# Antibody variants against bacterial L-rhamnose mutarotase

A lone tryptophan marks this site on bacterial L-rhamnose mutarotase, sitting in a loop among helices rich in acidic side chains. The binder is an antibody Fv, numbered sequentially along each chain. All structures and binding outcomes here are computed predictions, not measurements.

Target: MSLSDATRPQYGSTNPSPAEQAEKGVQRYSAAVELLPEKEELYRELHASVWPDVVAALKRANIQNYSIHVLELGGKKYLFQYFEYVGDDPKRDFASIGQDPTTRDEWWPITDACQSRIEGTPEGEQWLPGEMVMHLP

Starting design: VH: QVQLVQSGAEVKKPGASVKVSCKASGYGARLGVIHWVRQAPGQGLEWMGYIFIVIGTAKYNEKFRGKATMTSDTSASTAYMELSSLRSDDTAVYYCARRNGAKAAFAYWGQGTTVTVSS VL: DIVMTQSPSTLSASVGDRVTITCKASQDVSDYLAWYQQKPGKAPKLLISDATTLQSGVPSRFSGSGSGTEFTLTISSLQPDDFATYFCQQRSLSPLTFGQGTKLEIK

Computed backbone of the complex, before any changes:
Amino acid sequence: MSLSDATRPQYGSTNPSPAEQAEKGVQRYSAAVELLPEKEELYRELHASVWPDVVAALKRANIQNYSIHVLELGGKKYLFQYFEYVGDDPKRDFASIGQDPTTRDEWWPITDACQSRIEGTPEGEQWLPGEMVMHLP
Amino acid sequence: QVQLVQSGAEVKKPGASVKVSCKASGYGARLGVIHWVRQAPGQGLEWMGYIFIVIGTAKYNEKFRGKATMTSDTSASTAYMELSSLRSDDTAVYYCARRNGAKAAFAYWGQGTTVTVSS
Amino acid sequence: DIVMTQSPSTLSASVGDRVTITCKASQDVSDYLAWYQQKPGKAPKLLISDATTLQSGVPSRFSGSGSGTEFTLTISSLQPDDFATYFCQQRSLSPLTFGQGTKLEIK
């Protein structure tokens, strides 16, 4: 028995399917990563005033309502992110974020150094993706 | 505002080494990347690489790998560049430089450090 | 490496002239291009970032245009303070590369 057979998405009036989200023009994403305790002060300093080039790259990728929260679980700290995508081609737009040289060459290297990937994070990803189970406007 | 202040001029003989410093001051000064740029007499500008002061990781232009070694002291908010096995063609002004966080290139520059290599 | 080629290498002009300096990239750099001014014995000074964005404190007579592979720095009415060497620089890909420079001299 594989883990994929144990849980299936349940869609309904307060959990729209991916197709329904795309039809309405807003797709919602969440993810988590571990925050290294010795880097927390640095992480907070960086995110108190995110560099304008990074903000611009996210906006060009049609991302809005982006938040990151710190939570302590089991003696470790984690970052939980949420954002909304309002474009029509998420593969192209998300790839475009890393085409910004400031984000690619300076921002991500510093912020990644503050983080530890969670077991089960897909290859090539820094953050463990979440699955939306409920949305209420 | 960020300010970059570099160490003073150096005169060296071939085969020696030299270590240039770049102290960053101002709000958020230690949070960015310090780039190193050289300018030989009468010549243009040449990018050498960069270092993240806060994590100590450096990236090099391959042309300067093995010639330059970049390090940092996070508590002093200072980047260093050491040039080894100096030759007369290493004679140049060496600048440190940094972005201001906008879509800008190098908004902040050190005053430059002249390194002269002569026998 | 992306080669940045400036023209002209030397430009003679008079106060009040409109001058144009061009910069050509060997491959597409989008708008990741900057212009610097450098006077003898001084560090470079950033004038224009991202091809067209004027830096704070830089006089409005300076302007930048272009994208992709061809870029232009324009000084609309040359002032005595503007006689210097000008460099373009791409930041699209490592290694970062500068143009060879354009020396703007008094006629």
């Amino acid at each position: 028995m594989s883990l994929s057979d144990a849980t299936r998405p349940q869609y309904g009036s307060t959990n729209p399917s991916p197709a329904e989200q795309a039809e309405k023009g807003v797709q919602r994403y969440s993810a988590a990563v571990e925050l290294l305790p010795e880097k927390e002060e640095l992480y907070r300093e960086l995110h108190a005033s995110v560099w304008p080039d990074v903000v611009a790259a996210l906006k060009r990728a049609n991302i809005q309502n982006y938040s990151i929260h710190v939570l302590e679980l089991g003696g470790k700290k984690y970052l939980f992110q949420y954002f909304e995508y309002v474009g029509d081609d998420p593969k192209r737009d998300f790839a475009s974020i890393g085409q910004d040289p400031t984000t690619r060459d300076e921002w991500w290297p510093i912020t990644d150094a503050c983080q530890s990937r969670i077991e089960g994070t897909p290859e090539g990803e820094q953050w463990l993706p979440g699955e939306m189970v409920m949305h209420l406007p | 505002q960020v300010q970059l202040v570099q160490s003073g001029a150096e005169v060296k003989k071939p085969g020696a080494s030299v270590k240039v410093s770049c102290k960053a001051s101002g709000y958020g000064a230690r949070l960015g990347v310090i780039h190193w740029v050289r300018q030989a007499p009468g010549q243009g500008l040449e990018w050498m690489g960069y270092i993240f002061i806060v994590i100590g990781t450096a990236k090099y232009n391959e042309k300067f790998r093995g010639k330059a070694t970049m390090t940092s002291d996070t508590s002093a908010s200072t980047a260093y560049m050491e040039l080894s096995s100096l030759r007369s063609d290493d004679t140049a002004v060496y600048y440190c430089a940094r972005r201001n966080g906008a879509k800008a290139a190098f908004a902040y520059w050190g005053q430059g450090t002249t390194v002269t290599v002569s026998s | 490496d992306i080669v940045m080629t400036q023209s002209p290498s030397t430009l003679s002009a008079s106060v009040g002239d409109r001058v144009t300096i061009t910069c050509k990239a060997s491959q597409d750099v989008s708008d990741y291009l900057a212009w610097y001014q450098q006077k003898p014995g001084k560090a470079p000074k950033l004038l224009i970032s991202d091809a067209t964005t004027l830096q704070s404190g830089v006089p409005s007579r300076f302007s930048g245009s272009g994208s992709g592979t061809e870029f232009t720095l324009t000084i609309s009415s040359l002032q005595p303070d503007d006689f210097a060497t000008y460099f373009c620089q791409q930041r699209s890909l490592s290694p970062l590369t500068f143009g060879q420079g354009t020396k703007l001299e008094i006629k």

## 1. Heavy-chain Phe52 to Glu and Arg99 to His

In the starting design, the first incumbent, heavy-chain Phe52 in CDR-H2 rests against target Glu106, Pro109 and Ile110, while Arg99 in CDR-H3 forms a salt bridge with target Asp53. The variant's predicted interaction loses much of its strength, and no reliable pose emerges. Adding an acid and removing a positive charge probably both suit this acidic surface poorly.

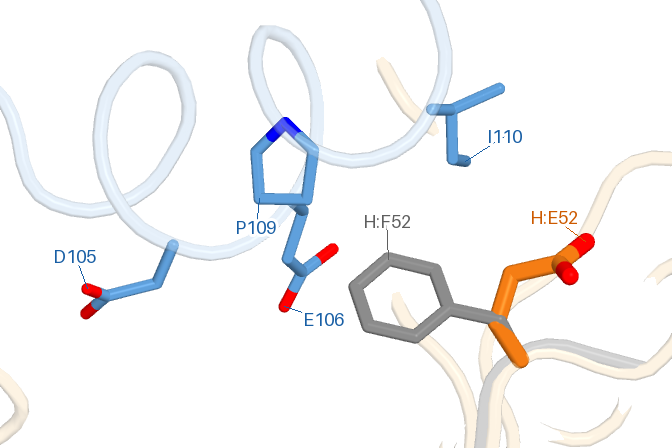
Heavy-chain Phe52 to Glu is overlaid on the earlier pose, with the old side chain gray, the new one orange, and target Asp105, Glu106, Pro109 and Ile110 blue. These views use one predicted model apiece and draw its polar contacts as dashes; a bond that most other predictions lack is treated as absent in the text.

## 2. Heavy-chain Arg99 to Ala and light-chain Tyr32 to Ile

Heavy-chain Arg99 pairs with target Asp53, and light-chain Tyr32 in CDR-L1 lies against target Pro101. With both changes in place, modelled binding is weaker than the incumbent's. The pose is uncertain, and neither change can be singled out.

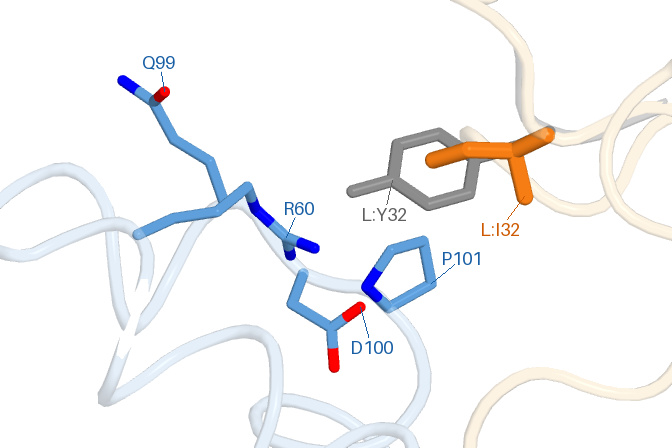
Light-chain Tyr32 to Ile is overlaid on the earlier pose near target Asp100 and Pro101.

## 3. Heavy-chain Arg99 to Met and Ala102 to Arg

These changes move an arginine along CDR-H3, from the salt bridge with target Asp53 to a position that grazes target Pro52 and Asp53. The predicted binding call is a large loss. No dependable pose explains it, but the new arginine apparently cannot stand in for the old.

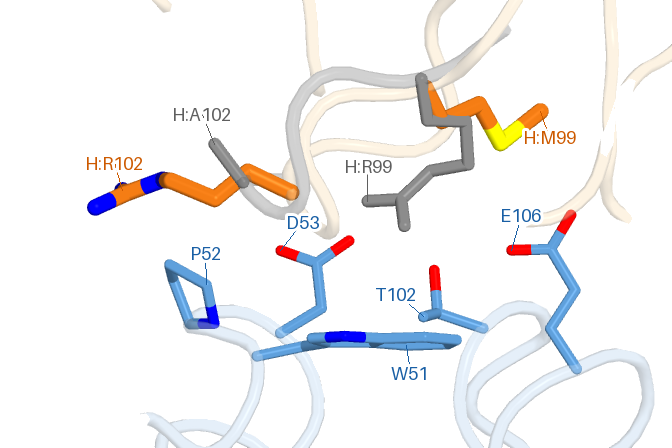
Heavy-chain Arg99 to Met and Ala102 to Arg appear with target Pro52, Asp53 and Glu106.

## 4. Light-chain Arg91 to Val and Ser94 to Leu

In CDR-L3, Arg91 forms a salt bridge with target Asp53 and a hydrogen bond with target Thr102, while light-chain Ser94 has no steady partner. The complex is predicted to bind far more tightly, and the variant becomes the incumbent.

Light-chain Val91 only brushes target Pro101, but light-chain Leu94 packs against target Asp105. Heavy-chain Arg99 gains a salt bridge to that aspartate, heavy-chain Ala104 meets target Pro101, and light-chain Tyr32 hydrogen-bonds to target Asp100. The two changes together may let neighboring loops settle more favorably.

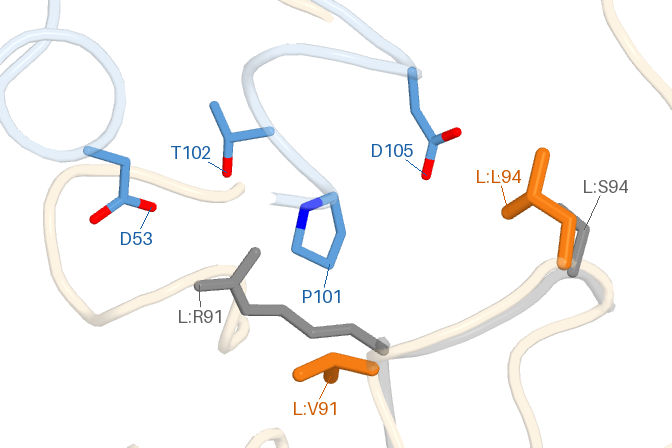
Light-chain Arg91 to Val and Ser94 to Leu appear with target Asp53, Pro101, Thr102 and Asp105.

## 5. Heavy-chain Val33 to Leu and light-chain Leu94 to Trp

Heavy-chain Val33 in CDR-H1 touches target Glu106, and light-chain Leu94 touches target Asp105. As a result of these changes, much predicted affinity is lost. Both side chains grow, so crowding is plausible, though there is no trustworthy pose to confirm it.

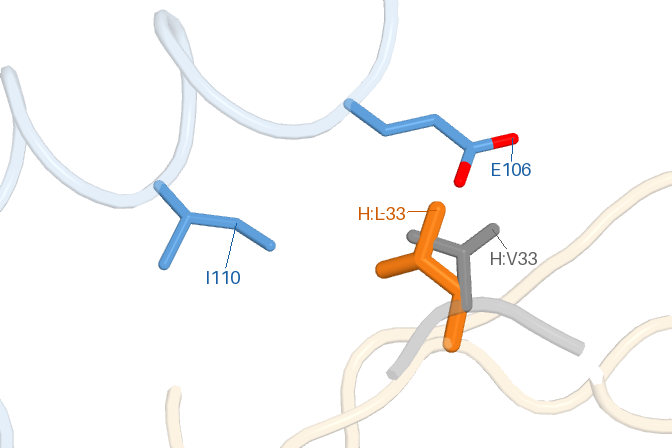
Heavy-chain Val33 to Leu appears with target Glu106 and Ile110.

## 6. Heavy-chain Phe52 to Leu

Leucine replaces the ring covering target Glu106, Pro109 and Ile110. The modelled interaction keeps about the strength of the incumbent, which stays. Leucine retains only the contact with target Ile110, while heavy-chain Tyr50 gains packing against target Asp105. An aromatic ring seems unnecessary here.

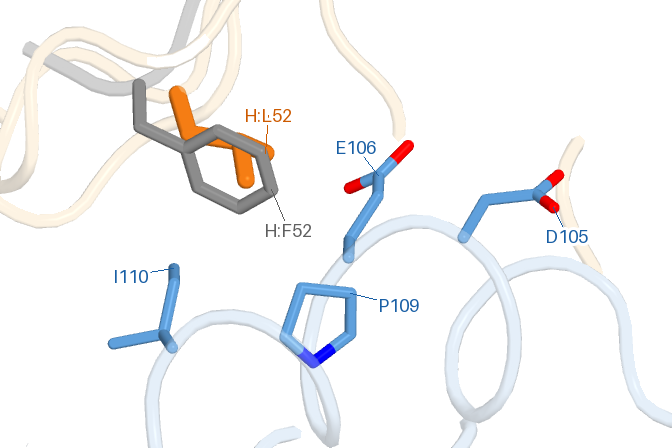
Heavy-chain Phe52 to Leu appears with target Asp105, Glu106, Pro109 and Ile110.

## 7. Heavy-chain Ala104 to Lys

This CDR-H3 alanine sits against target Pro101 and hydrogen-bonds through its backbone to target Asp53. With lysine in place, predicted binding is weaker. Lysine forms salt bridges with target Asp53 and Asp100, but three links disappear: heavy-chain Arg99 to target Asp105, the heavy-chain Lys103 backbone to target Asp53, and light-chain Tyr32 to target Asp100. The new pairings apparently fail to repay what they displace.

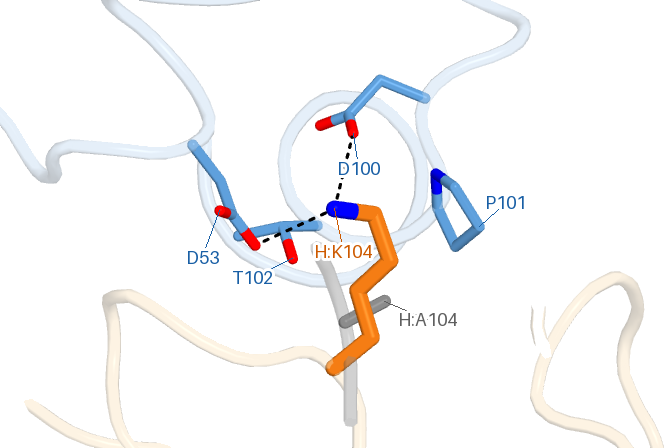
Heavy-chain Ala104 to Lys appears with target Asp53, Asp100 and Pro101.

## 8. Heavy-chain Leu31 to Phe and Gly101 to Asn

Leu31 in CDR-H1 lies against target Glu45 and Leu46, while Gly101 in CDR-H3 skims target Pro52 and Asp53. The computed binding call is a large loss. Phenylalanine adds target Leu42 and asparagine reaches target Trp51, but heavy-chain Ala104 loses its contacts and heavy-chain Arg99 its bridge to target Asp105. Either change might shift CDR-H3.

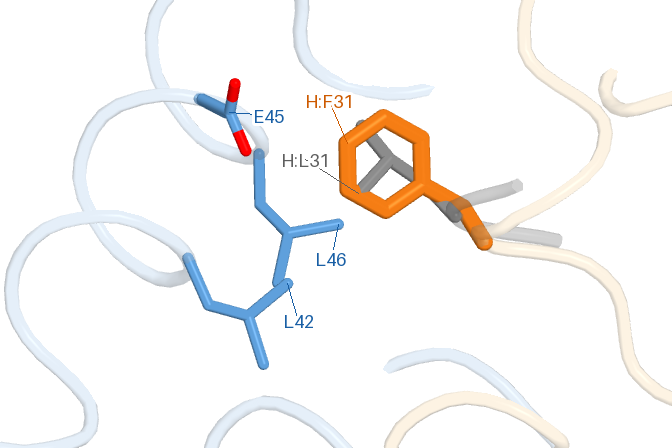
Heavy-chain Leu31 to Phe appears with target Leu42, Glu45 and Leu46.

## 9. Light-chain Tyr32 to Asn

The tyrosine hydrogen-bonds to target Asp100 and leans on target Pro101. The modelled complex binds far less tightly than the incumbent. Asparagine keeps the proline contact without the hydrogen bond, while heavy-chain Arg99 and Ala104 let go of target Asp105 and Pro101, respectively. In this incumbent, tyrosine may help position CDR-H3.

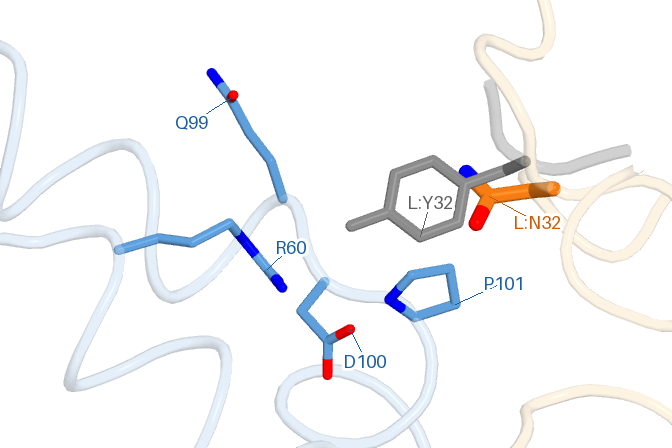
Light-chain Tyr32 to Asn appears with target Asp100 and Pro101.

## 10. Heavy-chain Gly101 to Ile

The glycine makes only glancing contact with target Pro52 and Asp53. As a result of the change, predicted affinity is lost. Isoleucine packs against target Trp51 and Pro52, but heavy-chain Lys103 and Ala104 lose their backbone bonds to target Asp53, and heavy-chain Arg99 parts from target Asp105. A side chain branched so near the backbone may constrain the loop unfavorably.

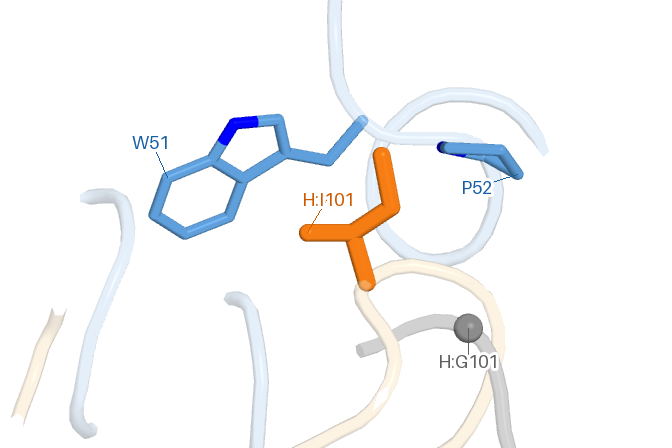
Heavy-chain Gly101 to Ile appears with target Trp51 and Pro52, with the old binder overlaid on the new pose.

## 11. Heavy-chain Arg30 to Lys and light-chain Ser92 to Glu

Arg30 in CDR-H1 forms a salt bridge with target Glu45, and Ser92 in CDR-L3 makes a backbone hydrogen bond to target Arg104. The predicted interaction loses a great deal of strength. Glutamate preserves the backbone bond, but lysine finds no steady partner, and CDR-H3 loses contacts with target Asp105 and Pro101. The broken salt bridge, the added negative charge, or both could be responsible.

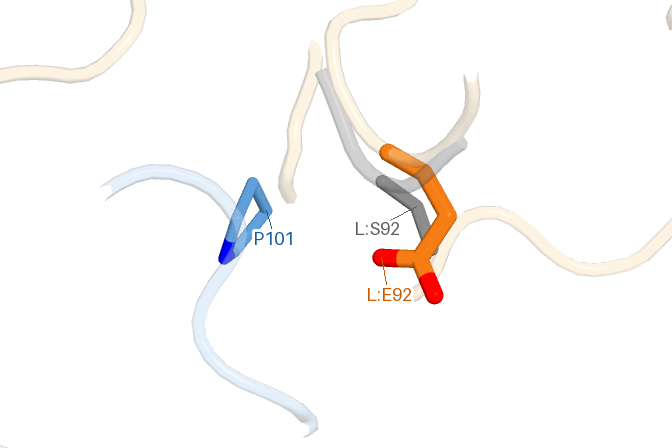
Light-chain Ser92 to Glu appears with target Pro101.

## 12. Light-chain Tyr32 to Leu

Leucine replaces the tyrosine that engages target Asp100 and Pro101. With it in place, computed binding is far weaker. Its proline contact survives, but the hydrogen bond goes, along with heavy-chain Ala104's contacts and heavy-chain Arg99's bridge to target Asp105. Hydrophobicity alone seems insufficient in this incumbent.

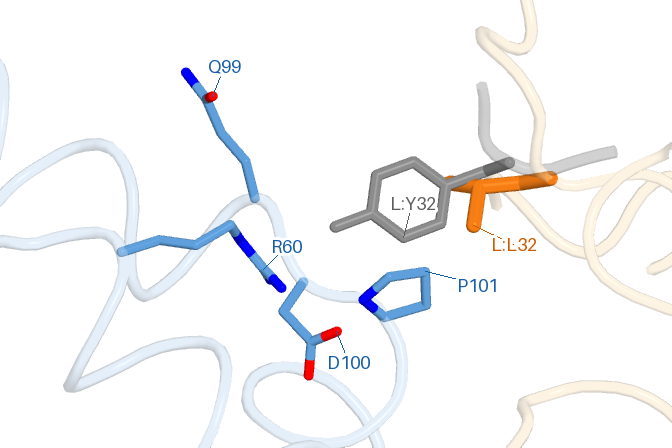
Light-chain Tyr32 to Leu appears with target Asp100 and Pro101.

## 13. Heavy-chain Ala102 to Arg

This alanine scarcely reaches target Asp53. The predicted binding call is a large loss. Arginine rests on target Pro52 without forming a salt bridge, and heavy-chain Arg99 loses its bridge to target Asp105. Heavy-chain Tyr50 and Gly101 gain contacts, however, so the size of the loss is not well explained.

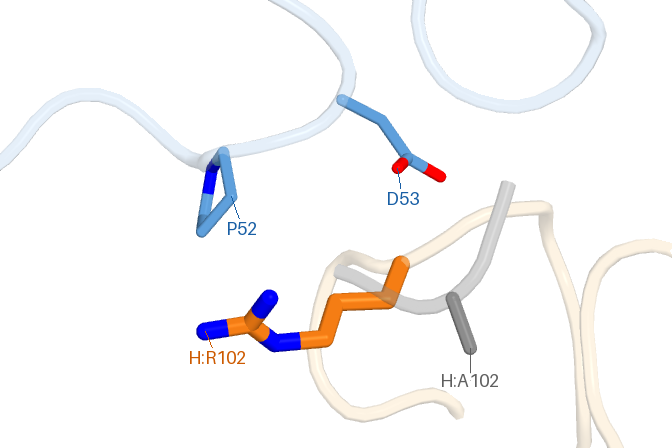
Heavy-chain Ala102 to Arg appears with target Pro52 and Asp53.

## 14. Heavy-chain Val33 to Gly

This change removes a side chain that presses on target Glu106. The complex is predicted to bind more tightly, and the variant becomes the incumbent. Glycine's backbone hydrogen-bonds to that glutamate, suggesting that the extra room lets the carboxylate reach a polar partner. CDR-H3 gains contacts with target Pro52 and Asp53 and loses others with target Pro101 and Asp105, while light-chain Tyr32 releases target Asp100.

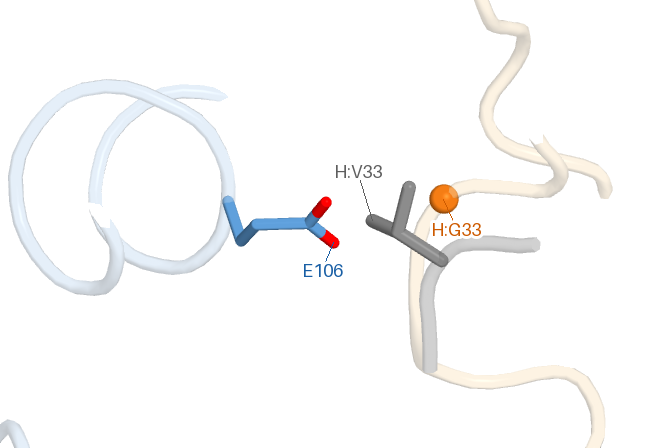
Heavy-chain Val33 to Gly appears with target Glu106.

## 15. Heavy-chain Phe52 to Leu

The phenylalanine still covers target Glu106, Pro109 and Ile110, now with heavy-chain Gly33 present. As a result of the change, predicted affinity is gained, and leucine is carried forward. It touches the same target residues as the ring did, while heavy-chain Arg99 regains target Asp105 and heavy-chain Ala104 regains target Pro101. Only the glycine distinguishes this variant from that of trial 6, so it probably lets leucine seat more fully.

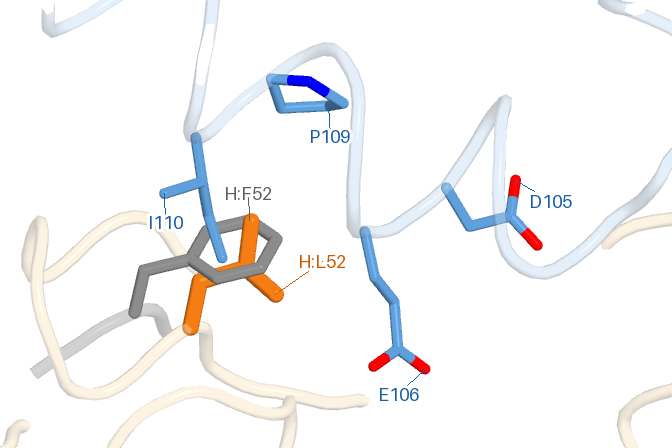
Heavy-chain Phe52 to Leu appears with target Asp105, Glu106, Pro109 and Ile110.

## 16. Heavy-chain Gly101 to Arg and Lys103 to Ser

The glycine grazes target Pro52 and Asp53. The lysine bonds to that aspartate through its backbone and sits near the like-charged target Arg60. The modelled interaction keeps roughly the same strength, so the incumbent stays. Arginine reaches target Trp51, and both new residues make backbone bonds to target Asp53, while heavy-chain Ala104 loses its own. Gains, including relief of the repulsion, may offset that loss.

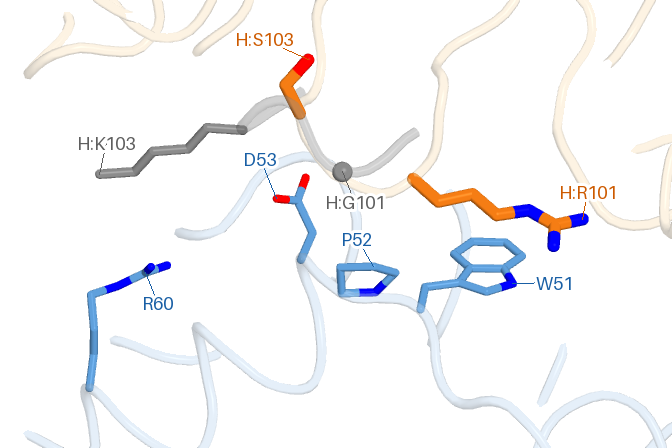
Heavy-chain Gly101 to Arg and Lys103 to Ser appear with target Trp51, Pro52, Asp53 and Arg60.

## 17. Light-chain Tyr32 to Ser

The tyrosine now hydrogen-bonds to target Arg60 and still lies against target Pro101. With serine in place, predicted binding is about the same, and the incumbent is retained. Serine hardly reaches the proline, and CDR-H3 rearranges its contacts around target Pro52 and Asp53. Tyrosine may matter less now that its bond to target Asp100 is already gone.

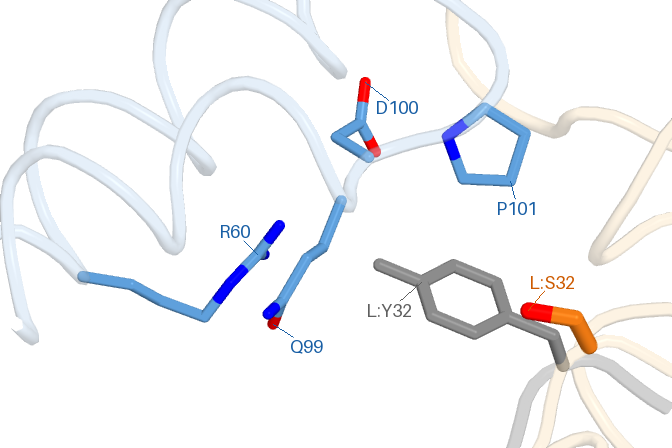
Light-chain Tyr32 to Ser appears with target Arg60, Asp100 and Pro101.

## What this target wants from a binder

The best design is that of trial 15, predicted to bind far more strongly than the start, with a confidently modelled interface. It carries heavy-chain Val33 to Gly and Phe52 to Leu, plus light-chain Arg91 to Val and Ser94 to Leu.

Best design: VH: QVQLVQSGAEVKKPGASVKVSCKASGYGARLGGIHWVRQAPGQGLEWMGYILIVIGTAKYNEKFRGKATMTSDTSASTAYMELSSLRSDDTAVYYCARRNGAKAAFAYWGQGTTVTVSS VL: DIVMTQSPSTLSASVGDRVTITCKASQDVSDYLAWYQQKPGKAPKLLISDATTLQSGVPSRFSGSGSGTEFTLTISSLQPDDFATYFCQQVSLLPLTFGQGTKLEIK

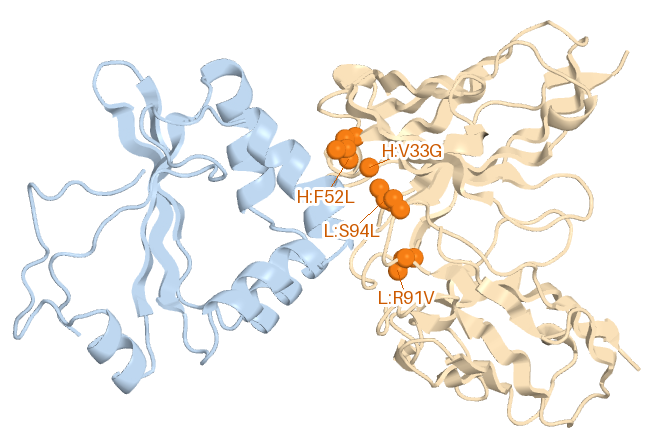
The whole complex shows the target in pale blue and the binder in pale orange, with side chains that differ from the start as orange spheres.

The predictions favor a close fit to the target helix bearing Asp105 and Glu106. Heavy-chain Arg99 pairs with both acids, and every variant replacing it fares worse, though always alongside another change. Heavy-chain His35 and the Gly33 backbone hydrogen-bond to target Glu106. Aliphatic side chains suit the surroundings: heavy-chain Leu52, Val54 and Ile55 gather around target Ile110, and light-chain Leu94, favored together with Val91, covers target Asp105.

Elsewhere, heavy-chain Arg30 supplies a positive charge for target Glu45, and heavy-chain Leu31 a nonpolar partner for target Leu46. The CDR-H3 backbone holds target Asp53, with alanine preferred over lysine at heavy-chain position 104. Tyrosine is the safest choice at light-chain position 32, although the best design tolerates serine.

The predictions argue against adding positive charge to CDR-H3 simply because the site is acidic, and against enlarging heavy-chain position 33 and light-chain position 94 together. Reaching for target Trp51 brings no predicted gain in any variant that touches it. They favor leaving room beside target Glu106 and packing modest nonpolar side chains around it.